# Mutations at the interface of a nanobody designed against VapC

The target is the ribonuclease VapC from Treponema. The site is mostly helical and mixes nonpolar side chains with charged and polar ones.

Target sequence: MGTFLMLYLCDTCILIDYLRGKLEAQQKLQQDREQGLGMSSVTYMELMVGALNKREAGIIKKAFSDFEIVEISETISIKAKHLIEKYTKSHGLLIPDALIASTALELGLPLYTTNIKDFRFITDLILA

Starting nanobody sequence: EVQLVESGGGLVQAGGSLRLSCVASGIDVEDTVMAWYRQPPGNERDWVATIIADRITYADSVKGRFTVSRDNAKNTLYLQMNSLEPEDTATYYCWDLISQIWGQGTLVTVSS

Folding the sequences together gives this model.
Amino acid sequence: MGTFLMLYLCDTCILIDYLRGKLEAQQKLQQDREQGLGMSSVTYMELMVGALNKREAGIIKKAFSDFEIVEISETISIKAKHLIEKYTKSHGLLIPDALIASTALELGLPLYTTNIKDFRFITDLILA
Amino acid sequence: EVQLVESGGGLVQAGGSLRLSCVASGIDVEDTVMAWYRQPPGNERDWVATIIADRITYADSVKGRFTVSRDNAKNTLYLQMNSLEPEDTATYYCWDLISQIWGQGTLVTVSS
């Protein structure tokens, strides 16, 4: 499905919880995925890095094959630089989180995460 | 068509052991994310354990007592349940994340 039909963007922690069977993540994603869900390419890369081997990585790719993977555009990169300038010294904002938040902001989508404190200080970001 | 069939449930005294089986068809158990869930009588379904490739994770309530394993030649997922407690009484289900198919369940009753 195209990028214009996404309900929300999923942070890395949520997708890890889903893969590990945490019931809250399983129920919410199962309920919502037919409306279209997405992840940042940063999240996709974090999932691939976190896999123990190529076999696990292949299964993860298959498990999320219906998710839209949103690439880092020029505008997303520029937003992430501004978020880092604004929040890294005050709130410890890290580069992966800045890119993920910028993706959600650029698309006007809520971000679904369990790491509320890592994102809630970012102006205009809606948490799902 | 993906089908999952659980078996091995029954009545056991507290402290006892059971091994549950989940035989799959229509998907290879080694090429997906499989999980065990349980539903205690009158309660919501709870997560027990998940296996992806060679990584296995367990709910805190069963860690150290339950063990998941897989026999790829028989296309079967197992749940070895040791040191059973009355609180483990439930219908146990296997689940395939990729197809989102549940088995029909197998009842485990642990008597004090």

All structures here are predicted, and every outcome is inferred from them rather than measured. Numbering is sequential along each chain and follows no antibody scheme.

In the starting model, the binder's CDR2 loop meets target Arg55, Glu56, Ile59 and Ile60, while its framework lies against target Arg20, Gly21 and Leu23. CDR3 reaches target Tyr18, Leu19, Gln30, Lys62 and Ala63. Each trial is made from and compared with the best design so far, called the parent.

## Contacts across the three loops

Trial 1 puts glutamate in place of binder Asp31 and leucine in place of Ile52, and the design ranks higher. Asp31 only grazes target Ile59 and Lys62, whereas Glu31 hydrogen bonds to Lys62 through its backbone. Leu52 keeps the isoleucine's contacts with target Glu56, Ile59 and Ile60, and binder Trp95 now rests on target Tyr18. Both mutations alter shape while preserving chemistry, and neither can be credited alone. Both are carried forward.

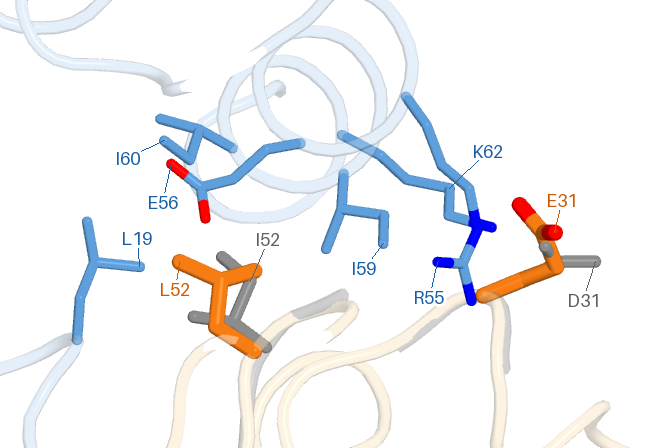
Leucine in place of binder Ile52 and glutamate in place of Asp31, with old side chains gray, new ones orange, and target residues including Glu56, Ile59, Ile60 and Lys62 blue. These views use one predicted model apiece and draw its polar contacts as dashes; only those that persist from model to model count as bonds in the text.

With asparagine in place of binder Asp54 and threonine in place of Ile98, trial 2 gives a far poorer predicted binder. Neutral Asn54 cannot keep the salt bridge to target Arg55. Thr98 only brushes target Ala63, where isoleucine lies against both Lys62 and Ala63. The lost charge pair, the reduced nonpolar contact or both could be responsible.

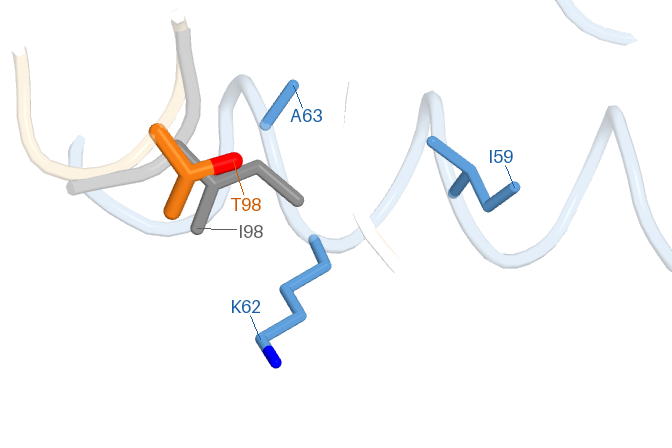
Threonine in place of binder Ile98, with target Ile59, Lys62 and Ala63.

Trial 3, threonine in place of binder Leu52 and tyrosine in place of Leu97, also ranks far lower. Thr52 still touches target Glu56 but loses Ile59 and Ile60. Tyr97 gains a hydrogen bond to the backbone of target Tyr18 while giving up Leu19 and Ala63. Both mutations sacrifice nonpolar contact, a plausible cost that cannot be divided between them.

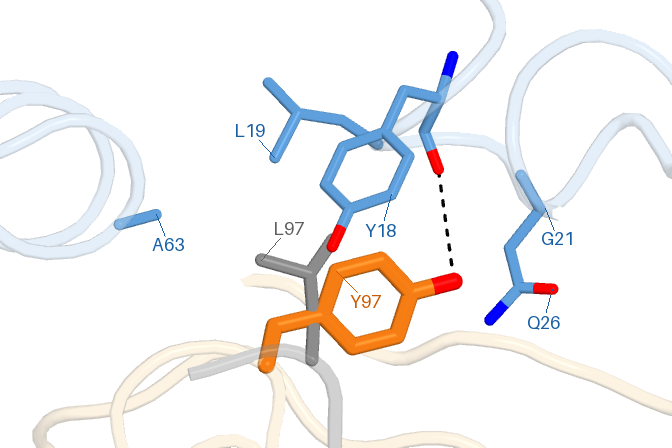
Tyrosine in place of binder Leu97, with target Tyr18, Leu19 and Ala63.

In trial 4, proline in place of binder Ile98 comes out ahead in the prediction. Pro98 retains contact with target Ala63 and lets go of Lys62. Hydrogen bonds appear around it, from binder Trp95 and Gln100 to target Gln30, and from the backbone of binder Leu97 to target Arg33. Proline restricts the backbone and may hold CDR3 in a shape that suits these bonds. This design becomes the parent.

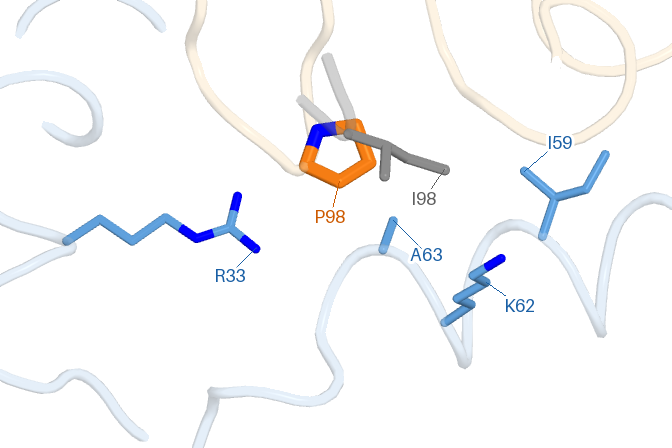
Proline in place of binder Ile98, with target Arg33, Lys62 and Ala63.

Trial 5 combines histidine in place of binder Leu52 with glutamate in place of Pro98, and predicted affinity is much lower. In the parent, Leu52 meets target Glu56, Ile59 and Ile60, and Pro98 meets target Ala63. Polar replacements may suit these largely nonpolar partners poorly, but the variant cannot be placed reliably, so its contacts are unknown.

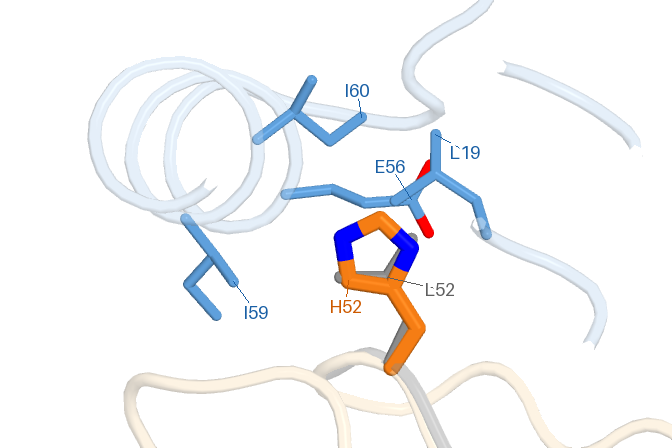
Histidine in place of binder Leu52, overlaid on the parent's pose, with target Glu56, Ile59 and Ile60.

Glycine in place of binder Pro98, in trial 6, is expected to hurt greatly. Gly98 makes no stable contact with target Ala63 or any other target residue, and the neighboring hydrogen bonds that arrive with proline disappear. Because glycine is so flexible, this supports the idea that proline organizes the loop.

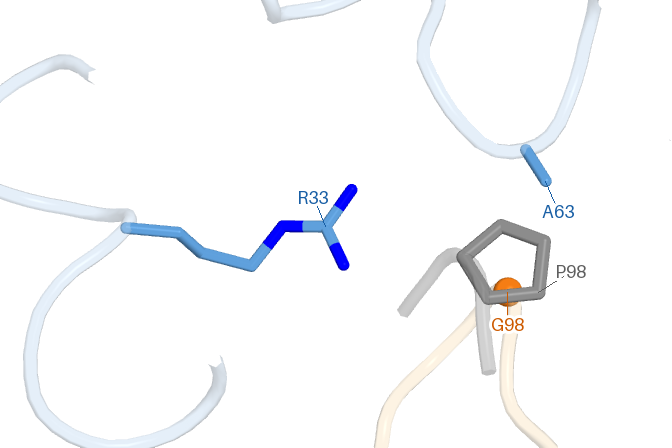
Glycine in place of binder Pro98, with target Arg33 and Ala63.

Trial 7 puts arginine in place of binder Glu31 and falls far behind in the prediction. In this parent Glu31 only skims target Ile59 and Lys62, and the variant has no dependable placement, so contacts do not explain the drop. Repulsion from the target's positive Lys62 and Arg55 is one possibility.

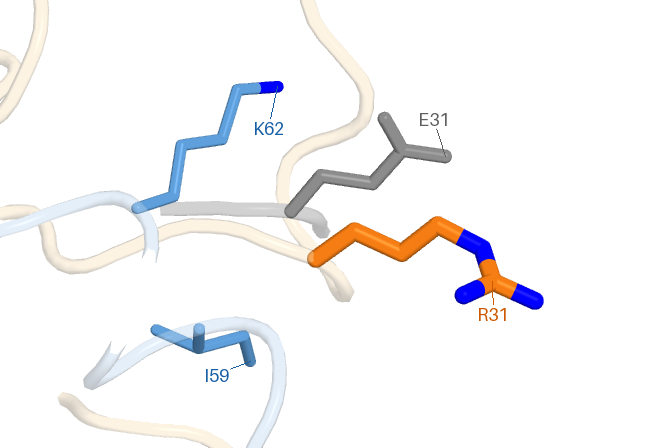
Arginine in place of binder Glu31, with target Ile59 and Lys62.

## Around target Leu19 and Ile59

In trial 8, glutamine in place of binder Leu52 ranks far lower. The model finds no convincing arrangement to succeed the one in which leucine lies on target Glu56, Ile59 and Ile60. This trial isolates position 52 and suggests a need for a nonpolar side chain, since an amide pressed against isoleucines gives up water without gaining hydrogen bonds from them.

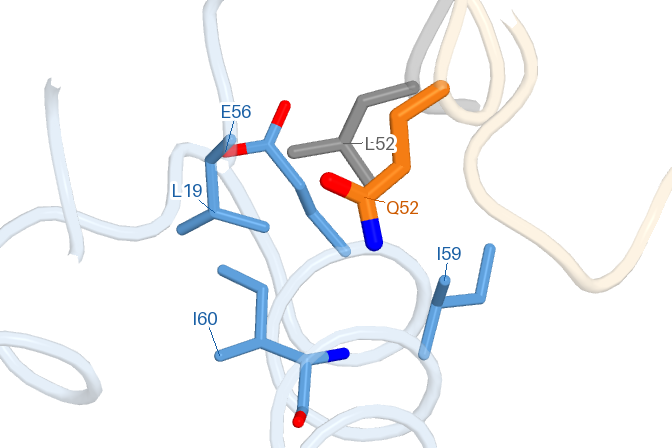
Glutamine in place of binder Leu52, overlaid on the parent's pose, with target Glu56, Ile59 and Ile60.

Glycine in place of binder Leu97 makes trial 9 a much poorer predicted binder. The leucine sits against target Tyr18 and Leu19, with its backbone bonded to Arg33, whereas the variant's position is uncertain. Removing the side chain probably leaves that nonpolar surface uncovered and loosens CDR3.

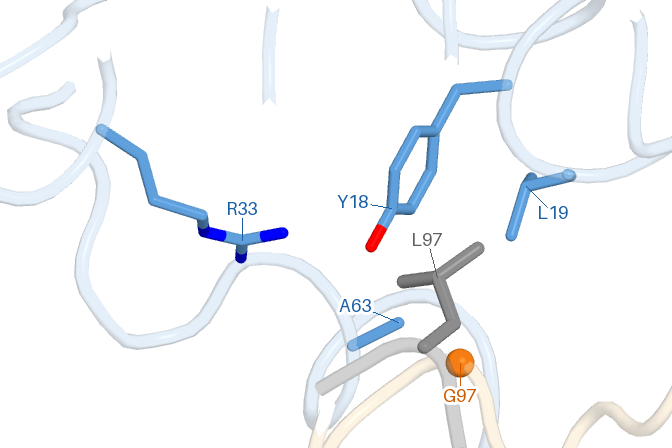
Glycine in place of binder Leu97, with target Tyr18, Leu19 and Arg33.

Trial 10, asparagine in place of binder Val33, ranks lower. Valine touches target Leu19 and Ile59 lightly, while asparagine hydrogen bonds to the Leu19 backbone. However, binder Trp47 shifts from target Arg20 and Gly21 to Lys22, and binder Trp95 leaves target Tyr18. The new bond apparently does not repay the disturbed aromatic contacts.

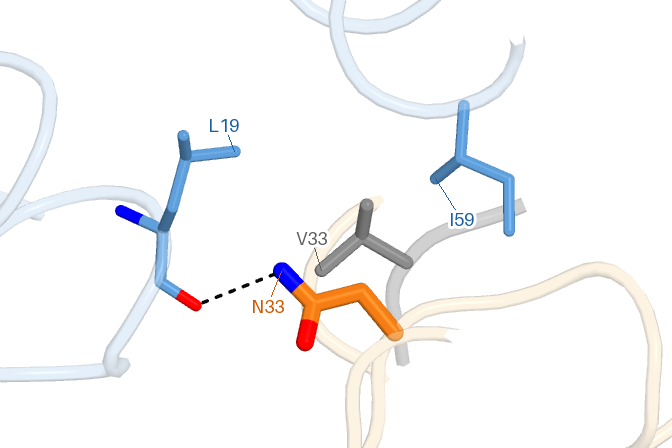
Asparagine in place of binder Val33, with target Leu19 and Ile59.

## The charged side of CDR2 and the tip of CDR3

With serine in place of binder Asp54, trial 11 has lower predicted affinity. The salt bridge to target Arg55 gives way to a glancing contact. Binder Glu31 pairs with that arginine instead, which may soften the loss. Together with trial 2, this points to a preference for negative charge at position 54.

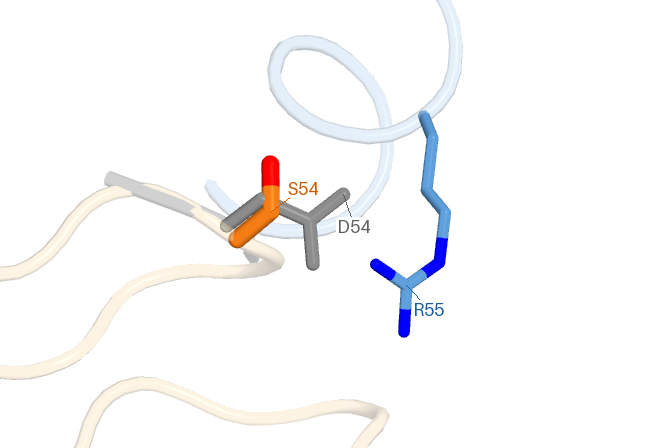
Serine in place of binder Asp54, with target Arg55.

Isoleucine in place of binder Leu97 leaves trial 12 far behind in the prediction. Ile97 keeps contact with target Tyr18 but loses Leu19 and the backbone bond to Arg33. Binder Trp95 and Gln100 also lose hydrogen bonds to target Gln30. The two side chains are isomers, so shape appears to matter here, and branching next to the backbone may distort the loop.

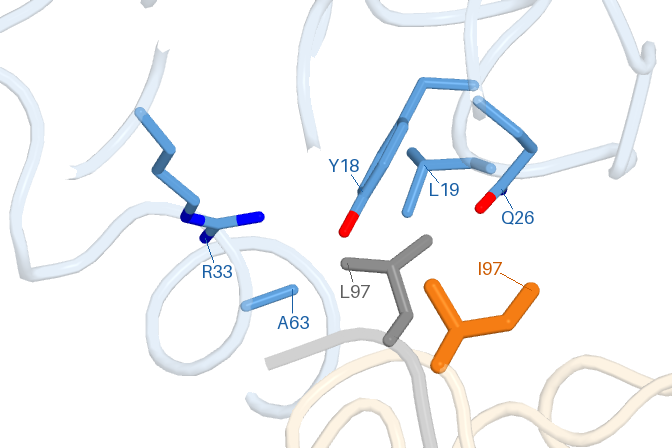
Isoleucine in place of binder Leu97, with target Tyr18, Leu19 and Arg33.

Trial 13 introduces tyrosine in place of binder Thr50 and asparagine in place of binder Arg55, and it ranks far lower. In the parent, Thr50 hydrogen bonds to the backbone of target Arg20, while the binder's arginine lies on target Leu52 and forms a salt bridge with target Glu56. The variant yields no trustworthy complex. Added bulk or lost charge could each be the cause.

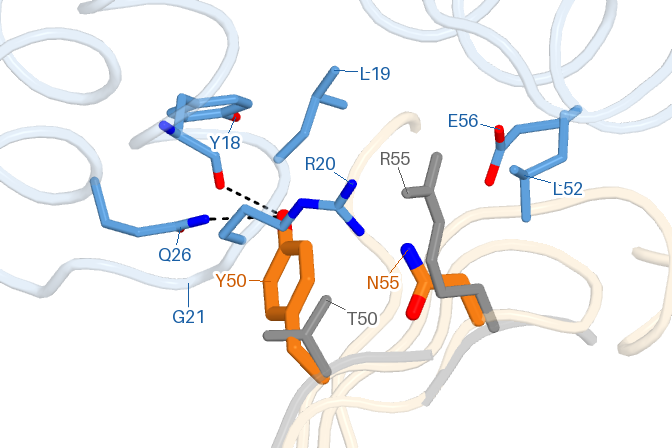
Tyrosine in place of binder Thr50 and asparagine in place of binder Arg55, with target Arg20, Leu52 and Glu56.

In trial 14, glutamine in place of binder Leu97 sharply lowers predicted affinity. The variant cannot be positioned with confidence, so what replaces leucine's contacts with target Tyr18, Leu19 and Arg33 is unknown. A polar amide is probably a poor match for the aromatic and aliphatic surface there.

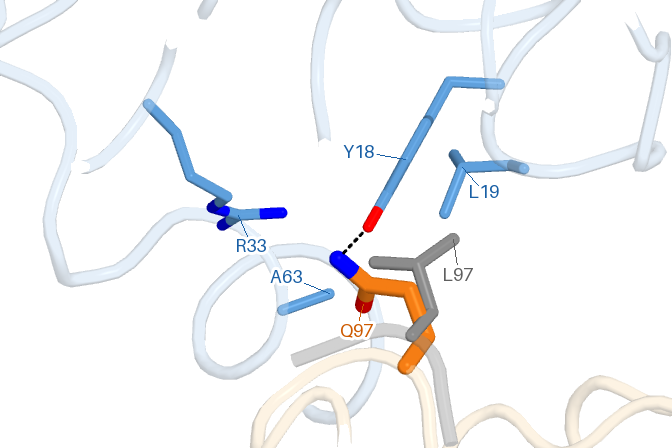
Glutamine in place of binder Leu97, with target Tyr18, Leu19 and Arg33.

## CDR1 beside target Ile59 and Lys62

Trial 15 pairs aspartate in place of binder Glu31 with isoleucine in place of Val33 and is a far poorer predicted binder. The faint contacts of position 31 move from target Ile59 and Lys62 to Arg55 and Ile59, and Ile33 meets Ile59 more fully than valine does. Meanwhile, CDR3 loses contacts with target Tyr18, Gln30 and Arg33. Those losses may outweigh the local gain, though neither mutation is isolated.

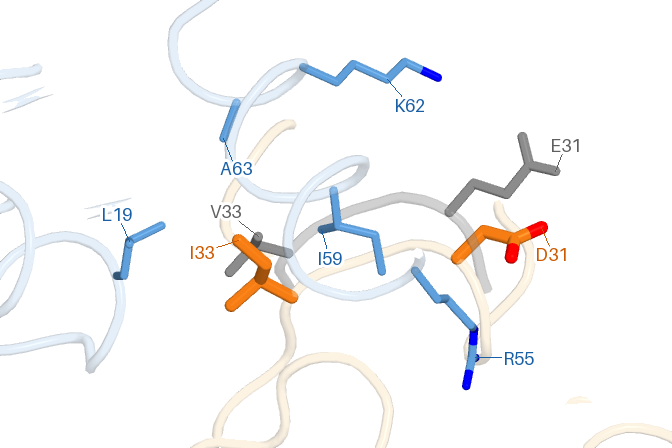
Isoleucine in place of binder Val33 and aspartate in place of Glu31, with target Leu19, Arg55, Ile59 and Lys62.

Asparagine in place of binder Thr32, in trial 16, is expected to hurt severely. Threonine scarcely reaches target Ile59, whereas asparagine hydrogen bonds to target Lys62. Yet binder Trp95 and Leu97 lose their bonds to target Gln30 and Arg33, and binder Pro98 leaves target Ala63. Again, a gain in CDR1 seems to come at the expense of CDR3.

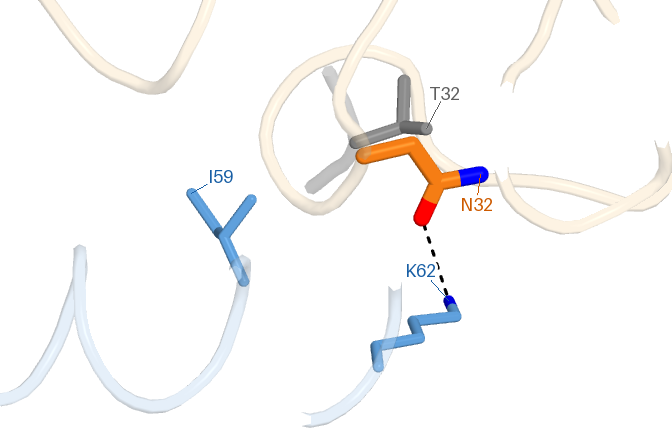
Asparagine in place of binder Thr32, with target Ile59 and Lys62.

## From target Tyr18 to Arg20

Trial 17 puts phenylalanine in place of binder Thr57, and predicted affinity is higher. Threonine only grazes target Arg20, while phenylalanine lies against it. An aromatic ring offers a broad surface to arginine's long chain and flat charged group, which may outweigh the contact that binder Leu52 loses with target Ile59. The mutation is carried forward.

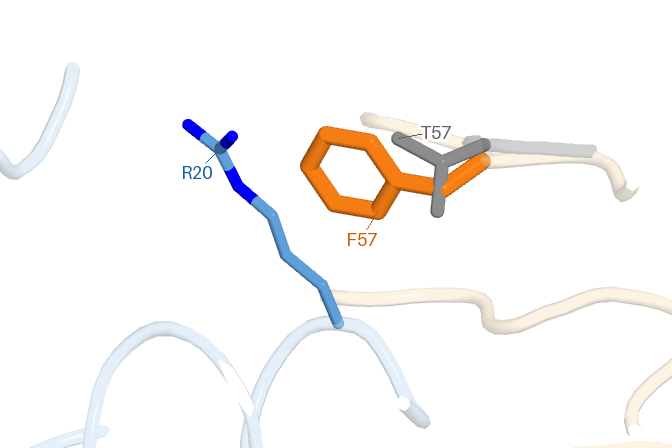
Phenylalanine in place of binder Thr57, with target Arg20.

Trial 18, proline in place of binder Leu97, ranks far below the new parent. No reliable complex emerges. Proline probably lacks leucine's reach toward target Tyr18 and Leu19, and its ring may redirect the backbone that bonds to target Arg33.

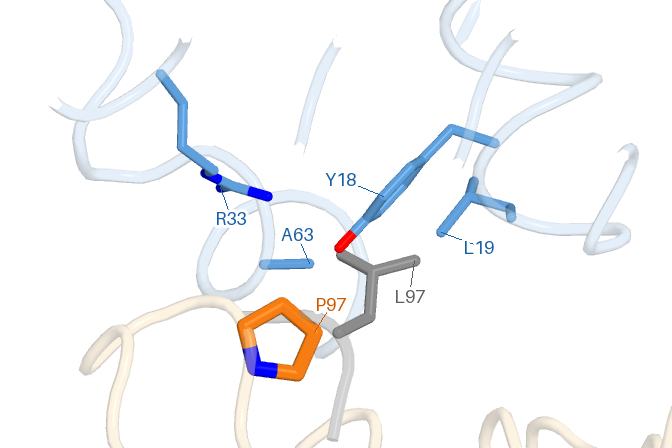
Proline in place of binder Leu97, with target Tyr18, Leu19 and Arg33.

## The interface as a whole

The best design is that of trial 17, which ranks far above the start and has a confidently predicted interface. It carries glutamate in place of Asp31, leucine in place of Ile52, phenylalanine in place of Thr57 and proline in place of Ile98.

Final nanobody sequence: EVQLVESGGGLVQAGGSLRLSCVASGIDVEETVMAWYRQPPGNERDWVATILADRIFYADSVKGRFTVSRDNAKNTLYLQMNSLEPEDTATYYCWDLPSQIWGQGTLVTVSS

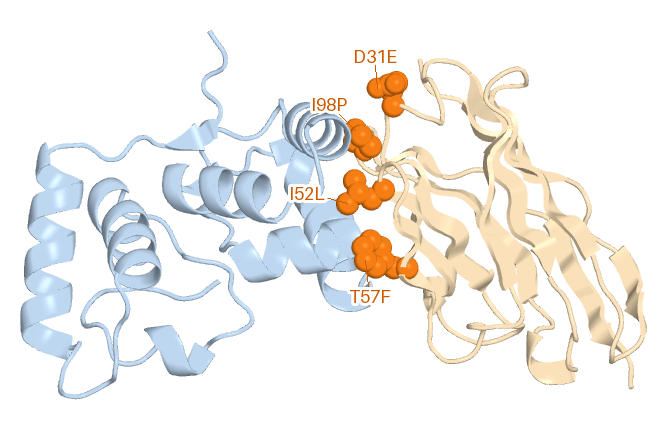
The final complex, with the target pale blue, the binder pale orange and the side chains that differ from the start as orange spheres.

In CDR3, the predictions favor leucine at position 97 against target Tyr18 and Leu19, where even isoleucine fares much worse. They favor proline at 98 beside target Ala63, apparently supporting the loop's hydrogen bonds to target Gln30 and Arg33. Binder Trp95 and the framework's Tyr37, Trp47 and Trp102 supply aromatic contacts, although no trial replaces them.

In CDR2, the predictions favor a nonpolar side chain at 52 near target Ile60, an acid at 54 opposite target Arg55, and an aromatic ring at 57 against target Arg20. Keeping binder Thr50 and Arg55 is also favored, though they are tested only together.

The mutations to avoid, on these predictions, are polar residues at binder positions 52 and 97, glycine at 97 or 98, loss of the charge at 54, and arginine at 31. At 32 and 33 the original threonine and valine are favored, since each replacement tried gains a local contact while the design loses others in CDR3.